The target was a 2'-5' RNA ligase from Deinococcus.

Target sequence: MTLYSVVAWPTAELGAWLRELQRRLGVSSYGDPHLNLRVPFDYAGDPKTLICEVRKILESQPPFQVEFLRWRHFPHVFFMEYTLSPALEEVHRRLIKVPGAPAGRYDGEHFIPHLSLAIGVCDWAEDALWRELEHLRPPQVRFEVRAASLTREGGGELQEIHTFPLGTRLPLEAQP

Starting minibinder sequence: EKITLKQLSQLMEELKKAPKEEKKKHAEKLIELAKEFFDRHRDIFSEEDFEKMVKEVNAEVKQ

Structure prediction before any mutation:
């Protein structure tokens, strides 16, 4: 089984800020900073088929705003939580219905839109990191998702398989 | 090259899994590397945080 995900990339400014924050704190996560639209899922089928199914969803989705809500701390993990807006919830709902890619325990009603800053953090460091992060505001609280990528996990890295522009395939009933 | 917090966390797990007769050696290496990390990140981690780490490491050796 190969683990895929569907992600939105932060703006260049927010991405650079996150990478510098990771460097300053001495932490890391999986690959470059990203916001999950669908968390990692198994898919055993033809990658071309997966690309086509994801394209249908993403290219018919109008671009939408995402908004930073708060930092979260779970054991060994720190992430930026984002608001589950109607647009984000809808695109997520459609993404988890892709044939051959069944929803997992972190999908649907348990989905927390997030951007991971740090994983695998030891116990003794968690209080210090939380003190640094809990009131820290990003340089951009909101950004627009205009494109999203299908990615594949391997060896702690996130490989970008295909990137889809949002809003390029309008519904027929919406055209004059 | 420069040790990260993630690598220190991995070393702590290795210490927990090490045979009892090897724990002291693992702990000494971990503390040495952690000191280098804390020296680089004193704006974030206090001396109290370092002492907490050392205490947790020493407790693991004593069990």

Every structure and every effect on binding described here came from computational prediction, and none was measured in a laboratory.

With L5F made in the starting binder, recognition of the target was predicted to deteriorate. L5, in the binder's first helix, had formed a backbone-to-backbone hydrogen bond with target G26 and nestled against V27, W124, A125 and L129. The phenylalanine design could not be placed reliably on the target. A rigid ring may have been too bulky for a spot where the two backbones came so close. The starting sequence remained the working design.

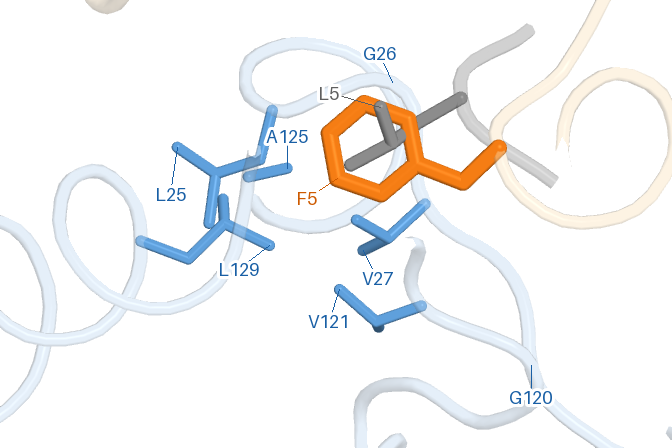
L5F is shown with the old side chain in gray, the new one in orange and target residues, including G26, V27, A125 and L129, in blue. Here and below, any dashes link polar atoms that lie close in one sampled model; the description keeps to bonds found in a majority of the models.

With F45Y engineered into the binder, the target was expected to find it a far tighter partner. F45, in the loop between the binder's second and third helices, had rested on target A125, A128 and L129. Tyrosine kept those contacts, added W124 and formed a hydrogen bond to the backbone of L25. Elsewhere, binder K6, F37 and H41 gained packing against target I119, W124 and G26, respectively, while the salt bridges from binder D49 and K52 to target R131 and D127 disappeared. The added hydroxyl probably anchored a ring that already fitted this nonpolar surface. F45Y was carried forward.

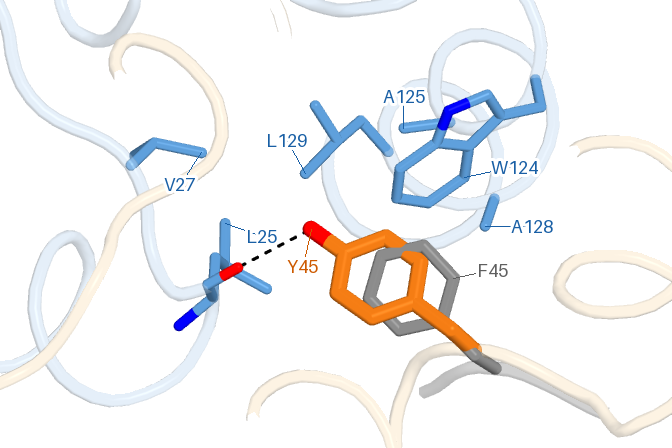
F45Y is shown with target L25, W124, A125, A128 and L129.

For S9H, the modelled interface was about as good as that of the working design. S9, in the binder's first helix, had only grazed target G120 and C122, whereas histidine lay against both and against V121. Binder E56 also came close to target D123, another negative charge. Covering more of this target loop brought no net benefit, and serine stayed.

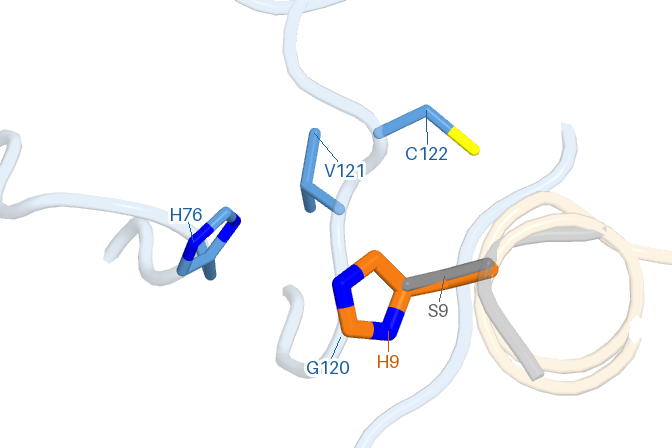
S9H is shown with target G120, V121 and C122.

The binder bearing I44V was predicted to engage the target about as tightly as the working design did. Both side chains at this binder loop position touched target L25 and E132, so the extra carbon of isoleucine seemed dispensable. Binder E56 again approached target D123. The replacement was not adopted.

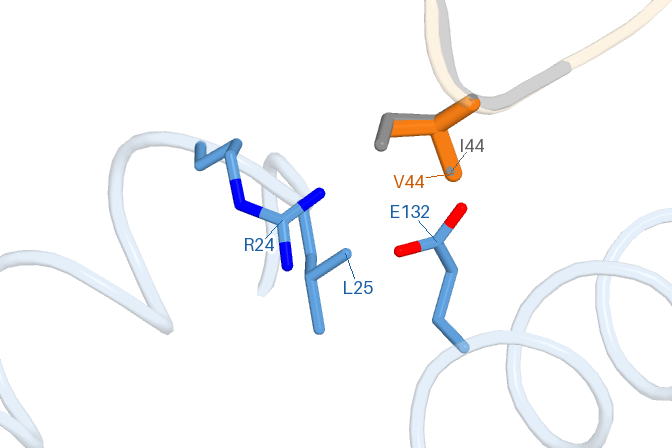
I44V is shown with target R24, L25 and E132.

Next came H41I+D43E+K52R+E56R, and predicted affinity worsened sharply. In the binder's loop, H41 had hydrogen-bonded to the backbone of target R24 and touched G26, while D43 had only brushed R24 and E132. In its third helix, K52 had leaned on target W124, which E56 scarcely reached. No dependable complex emerged. Isoleucine could not have supplied a side-chain hydrogen bond at position 41, a plausible cost, but the four effects could not be separated.

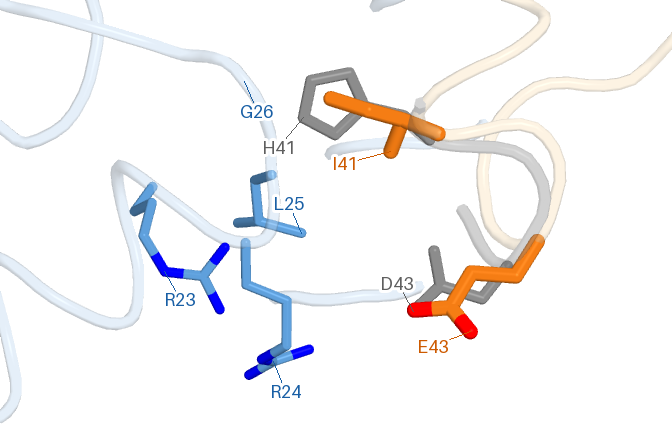
H41I and D43E are shown with target R23, R24, L25 and G26.

The S9I+D43E+D49M+M53W design looked like a long step backward in the predictions. Binder S9 and D43 had been marginal contacts, as had D49 beside target W124 and A128. Only M53, in the third helix, had sat firmly against W124. The new design had no convincing bound arrangement. A tryptophan at 53 might have crowded the target's own tryptophan, although any of the other replacements could have contributed.

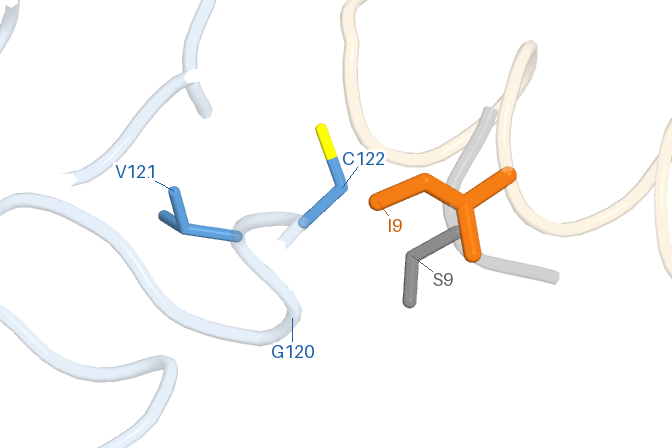
S9I is shown with target G120, V121 and C122.

When M53A was made, recognition of the target was predicted to improve. Alanine still touched target W124, as methionine had, and the only new interaction was the normally unfavorable approach of binder E56 to target D123. The contacts therefore did not explain the gain. Possibly the small side chain let the third helix settle around W124 without having to immobilize a long, flexible methionine. M53A joined F45Y in the working design.

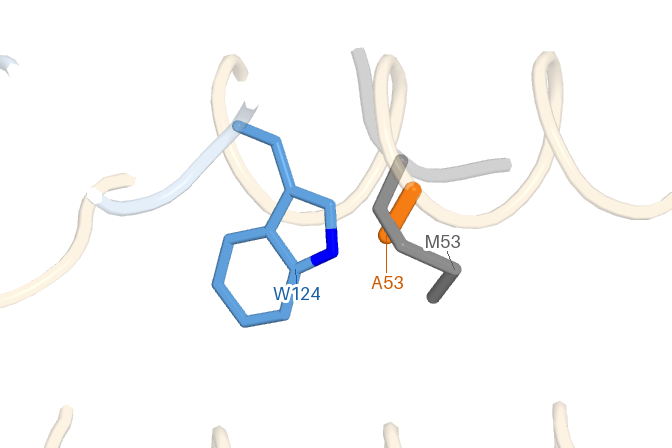
M53A is shown with target W124.

Once Y45M was introduced, the target was expected to find the binder a much looser partner. Binder Y45 had bridged two target helices, bonding to the backbone of L25 in one and covering W124, A125, A128 and L129 in the other. With methionine, the binder's position became uncertain. The side chain was still nonpolar, but it offered neither a flat ring nor a hydroxyl, and both probably mattered.

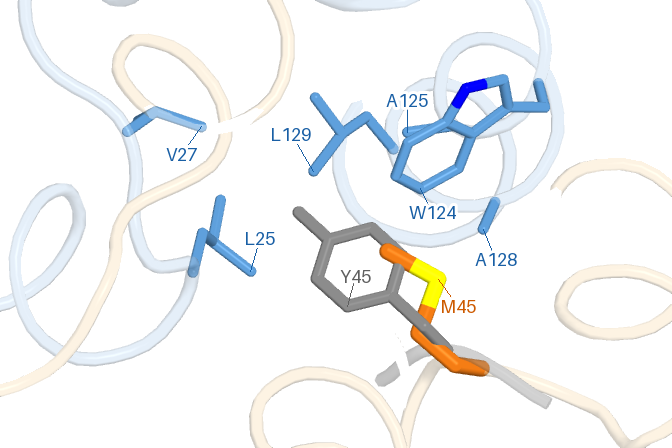
Y45M is shown with target L25, W124, A125, A128 and L129.

For F37V, the computed interface was far poorer than that of the working design. F37, in the binder's second helix, had touched both target G26 and W124, and the valine design yielded no trustworthy complex. Glycine leaves the backbone open to a flat ring, and tryptophan offers a broad aromatic surface. Valine was presumably too short to reach both.

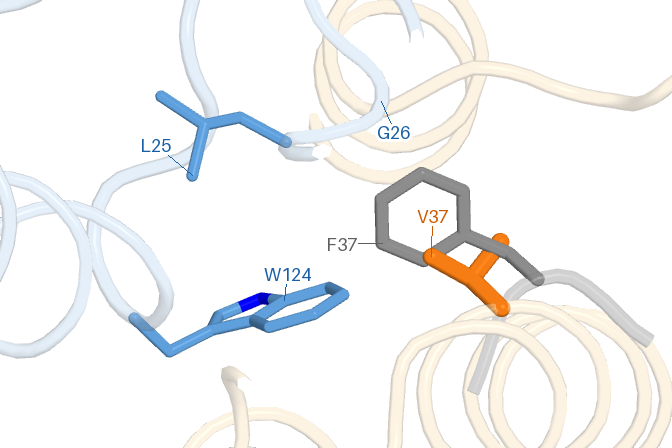
F37V is shown with target L25, G26 and W124.

The binder bearing Y45R was predicted to engage the target much less tightly than the working design did, and no clear binding mode was found. Arginine had the length and the hydrogen-bond donors that might, in principle, have reached the backbone of target L25. However, it would have brought a charge and a flexible chain to the nonpolar patch of A125, A128 and L129, which apparently suited the tyrosine ring better.

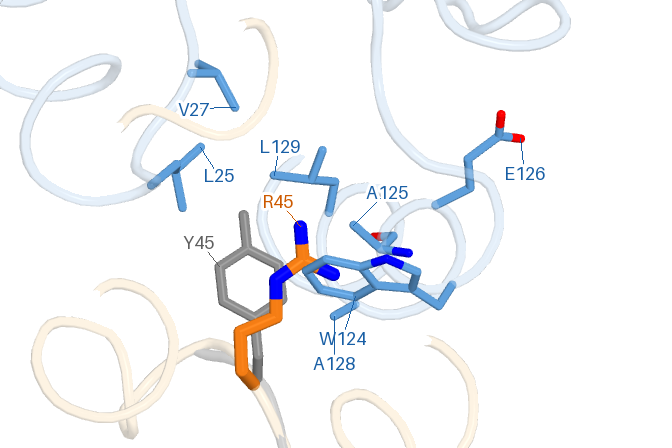
Y45R, laid onto the earlier design's pose, is shown with target L25, W124, A125, A128 and L129.

F37Q followed, and computed affinity fell steeply. The contacts of binder F37 with target G26 and W124 gave way to an uncertain placement of the whole binder. Glutamine was longer than valine, but polar and flexible. Together, the two replacements suggested that this position needed a broad nonpolar face, which phenylalanine continued to provide.

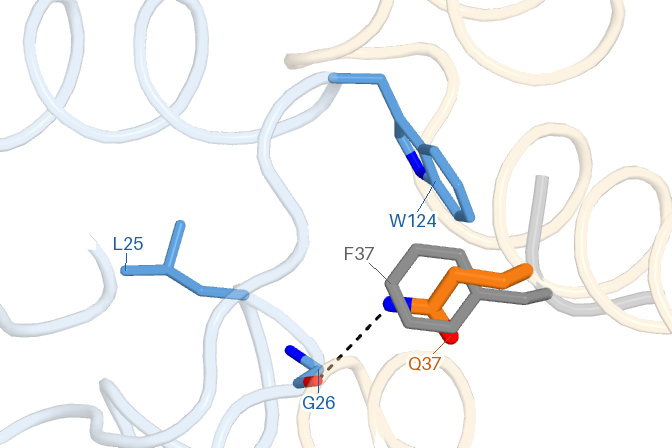
F37Q is shown with target L25, G26 and W124.

In the model, the Y45L design looked like a major setback, with no credible bound structure. Leucine matched the nonpolar character of target A125, A128 and L129, but it was shorter than tyrosine and had no group to bond with the backbone of L25. As with methionine, hydrophobicity alone seemed insufficient. Even the original phenylalanine had supported a defined complex, which pointed to a role for the ring itself.

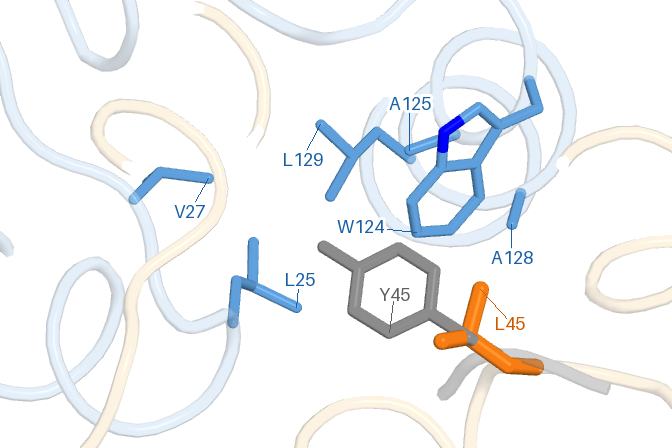
Y45L is shown with target L25, W124, A125, A128 and L129.

With K6Y+S9N+F38V+I44V made together, recognition of the target was predicted to improve. In the binder's first helix, Y6 kept lysine's contact with target I119 and added G120, while N9 settled against G120 and C122, which serine had only skimmed. In the second helix, V38 touched target W124, whereas F38 had lacked a steady contact in the working design. V44 stayed on target L25 and E132.

Neighboring binder residues adjusted as well. L5 gained target C122, E56 gained W124, and Y45 exchanged packing on W124 for packing on L25, while H41 lost G26. Fuller coverage of the target from I119 to C122 may have helped, but no single replacement could be credited, and I44V alone had been neutral earlier. All four entered the working design.

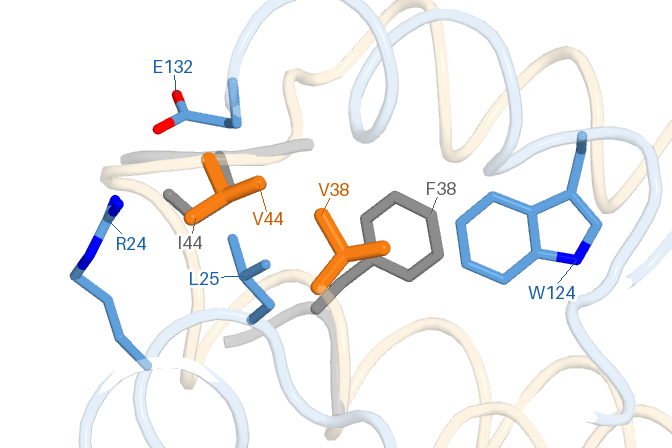
I44V and F38V are shown with target R24, L25, W124 and E132.

Given L5W+Y6I+H41D+Y45W, the target was expected to find the binder a far looser partner. Binder L5, H41 and Y45 had held hydrogen bonds to the target backbone at G26, R24 and L25, respectively, and Y6 had covered I119 and G120. The new design could not be positioned with any assurance. The tryptophans may have been too large, and aspartate would normally be unable to donate a hydrogen bond as histidine could, but the cause was not isolated.

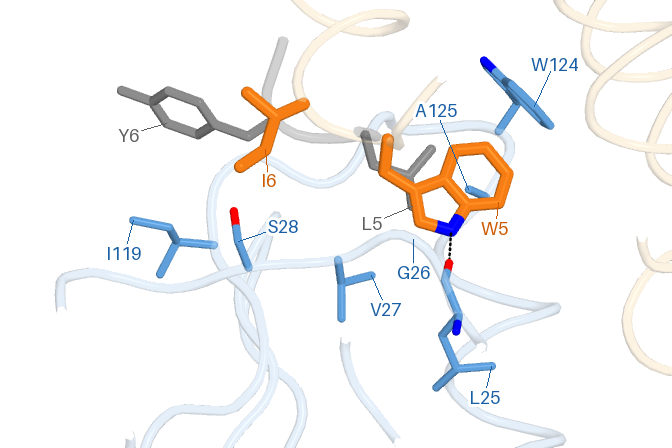
L5W and Y6I are shown with target L25, G26, V27, I119 and W124.

For L5P, the predicted interface was much worse than that of the working design. Binder L5 had bonded to the backbone of target G26 and packed against C122, W124 and A125. Proline merely touched G26 and V27. Nearby, binder T4, Y6 and N9 lost their contacts with target G26, I119 and C122, respectively, although binder D49 regained its salt bridge with target R131. Proline lacks a backbone NH and has little reach, which probably cost both the hydrogen bond and the packing. Taken with L5F, this suggested a position sensitive to shape as well as backbone chemistry.

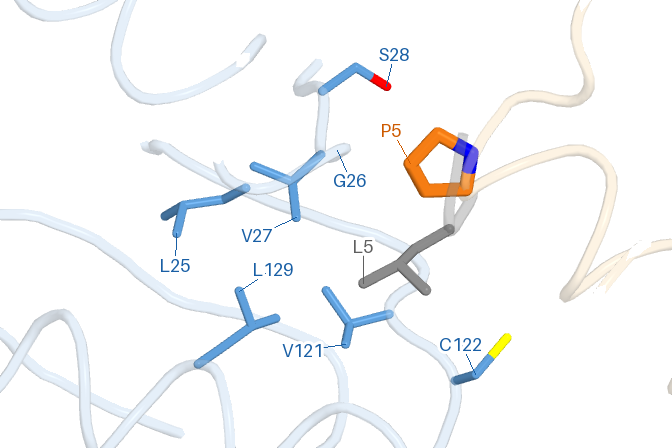
L5P is shown with target G26, V27, C122 and L129.

The binder bearing E56R was computed to engage the target about as tightly as the working design did. E56, in the binder's third helix, had sat near the like charge of target D123, but it had also packed against W124 and hydrogen-bonded to its backbone. Arginine formed a salt bridge with D123 and gave up both W124 interactions. The gain and the losses may have cancelled, and glutamate was retained.

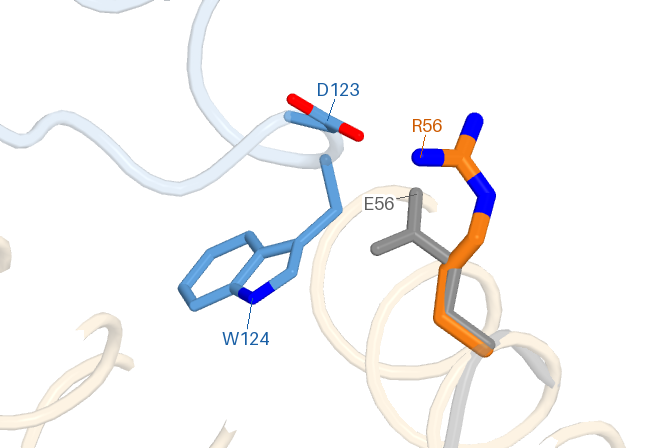
E56R is shown with target D123 and W124.

Y6R+V38I+D43K+Y45K was then tried, and predicted affinity dropped heavily. Binder Y6 had covered target I119 and G120, V38 had touched W124, and D43 had lain at the fringe near R24 and E132. No reliable complex was obtained. Lysine at 45 removed the ring and hydroxyl that had joined target L25 to the patch of A125, A128 and L129. The single replacements at that position made it the likeliest cause, though the other three could not be cleared.

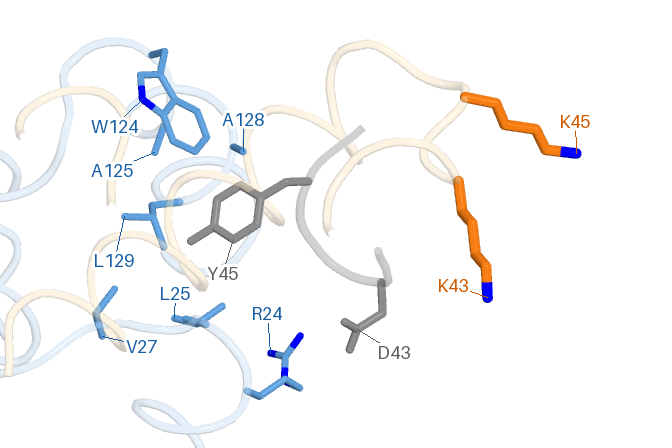
Y45K and D43K, laid onto the earlier design's pose, are shown with target R24, L25, W124, A128 and L129.

The best design overall carried K6Y+S9N+F38V+I44V+F45Y+M53A. It was predicted to bind far better than the starting sequence, through a confidently modelled interface.

Final sequence: EKITLYQLNQLMEELKKAPKEEKKKHAEKLIELAKEFVDRHRDVYSEEDFEKAVKEVNAEVKQ

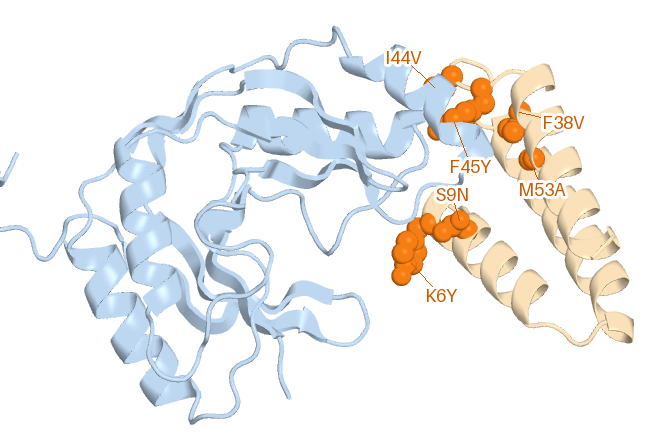
The whole final complex is shown with the target in pale blue, the binder in pale orange and the side chains that differ from the start as orange spheres.

The predictions favored a binder that surrounded target W124 with nonpolar contacts and hydrogen-bonded to the target backbone from R24 to G26. Three binder positions had the clearest requirements. Position 45 favored tyrosine, with its ring on A125, A128 and L129 and its hydroxyl directed at L25. Position 5 favored leucine, with its backbone bonded to G26, and position 37 favored phenylalanine against G26 and W124. Alanine was preferred to methionine at 53. Binder H41 bonded to R24, while Y6, N9 and V38 extended the packing, but the support for these choices came only from combined replacements.

The predictions argued against aliphatic or charged residues at 45, a bulky ring or proline at 5, and a small or polar side chain at 37. They were indifferent between isoleucine and valine at 44, and did not reward the extra contact of histidine at 9 or the salt bridge of arginine at 56. Overall, they favored close nonpolar fit and hydrogen bonds to the target backbone over additional charge pairs.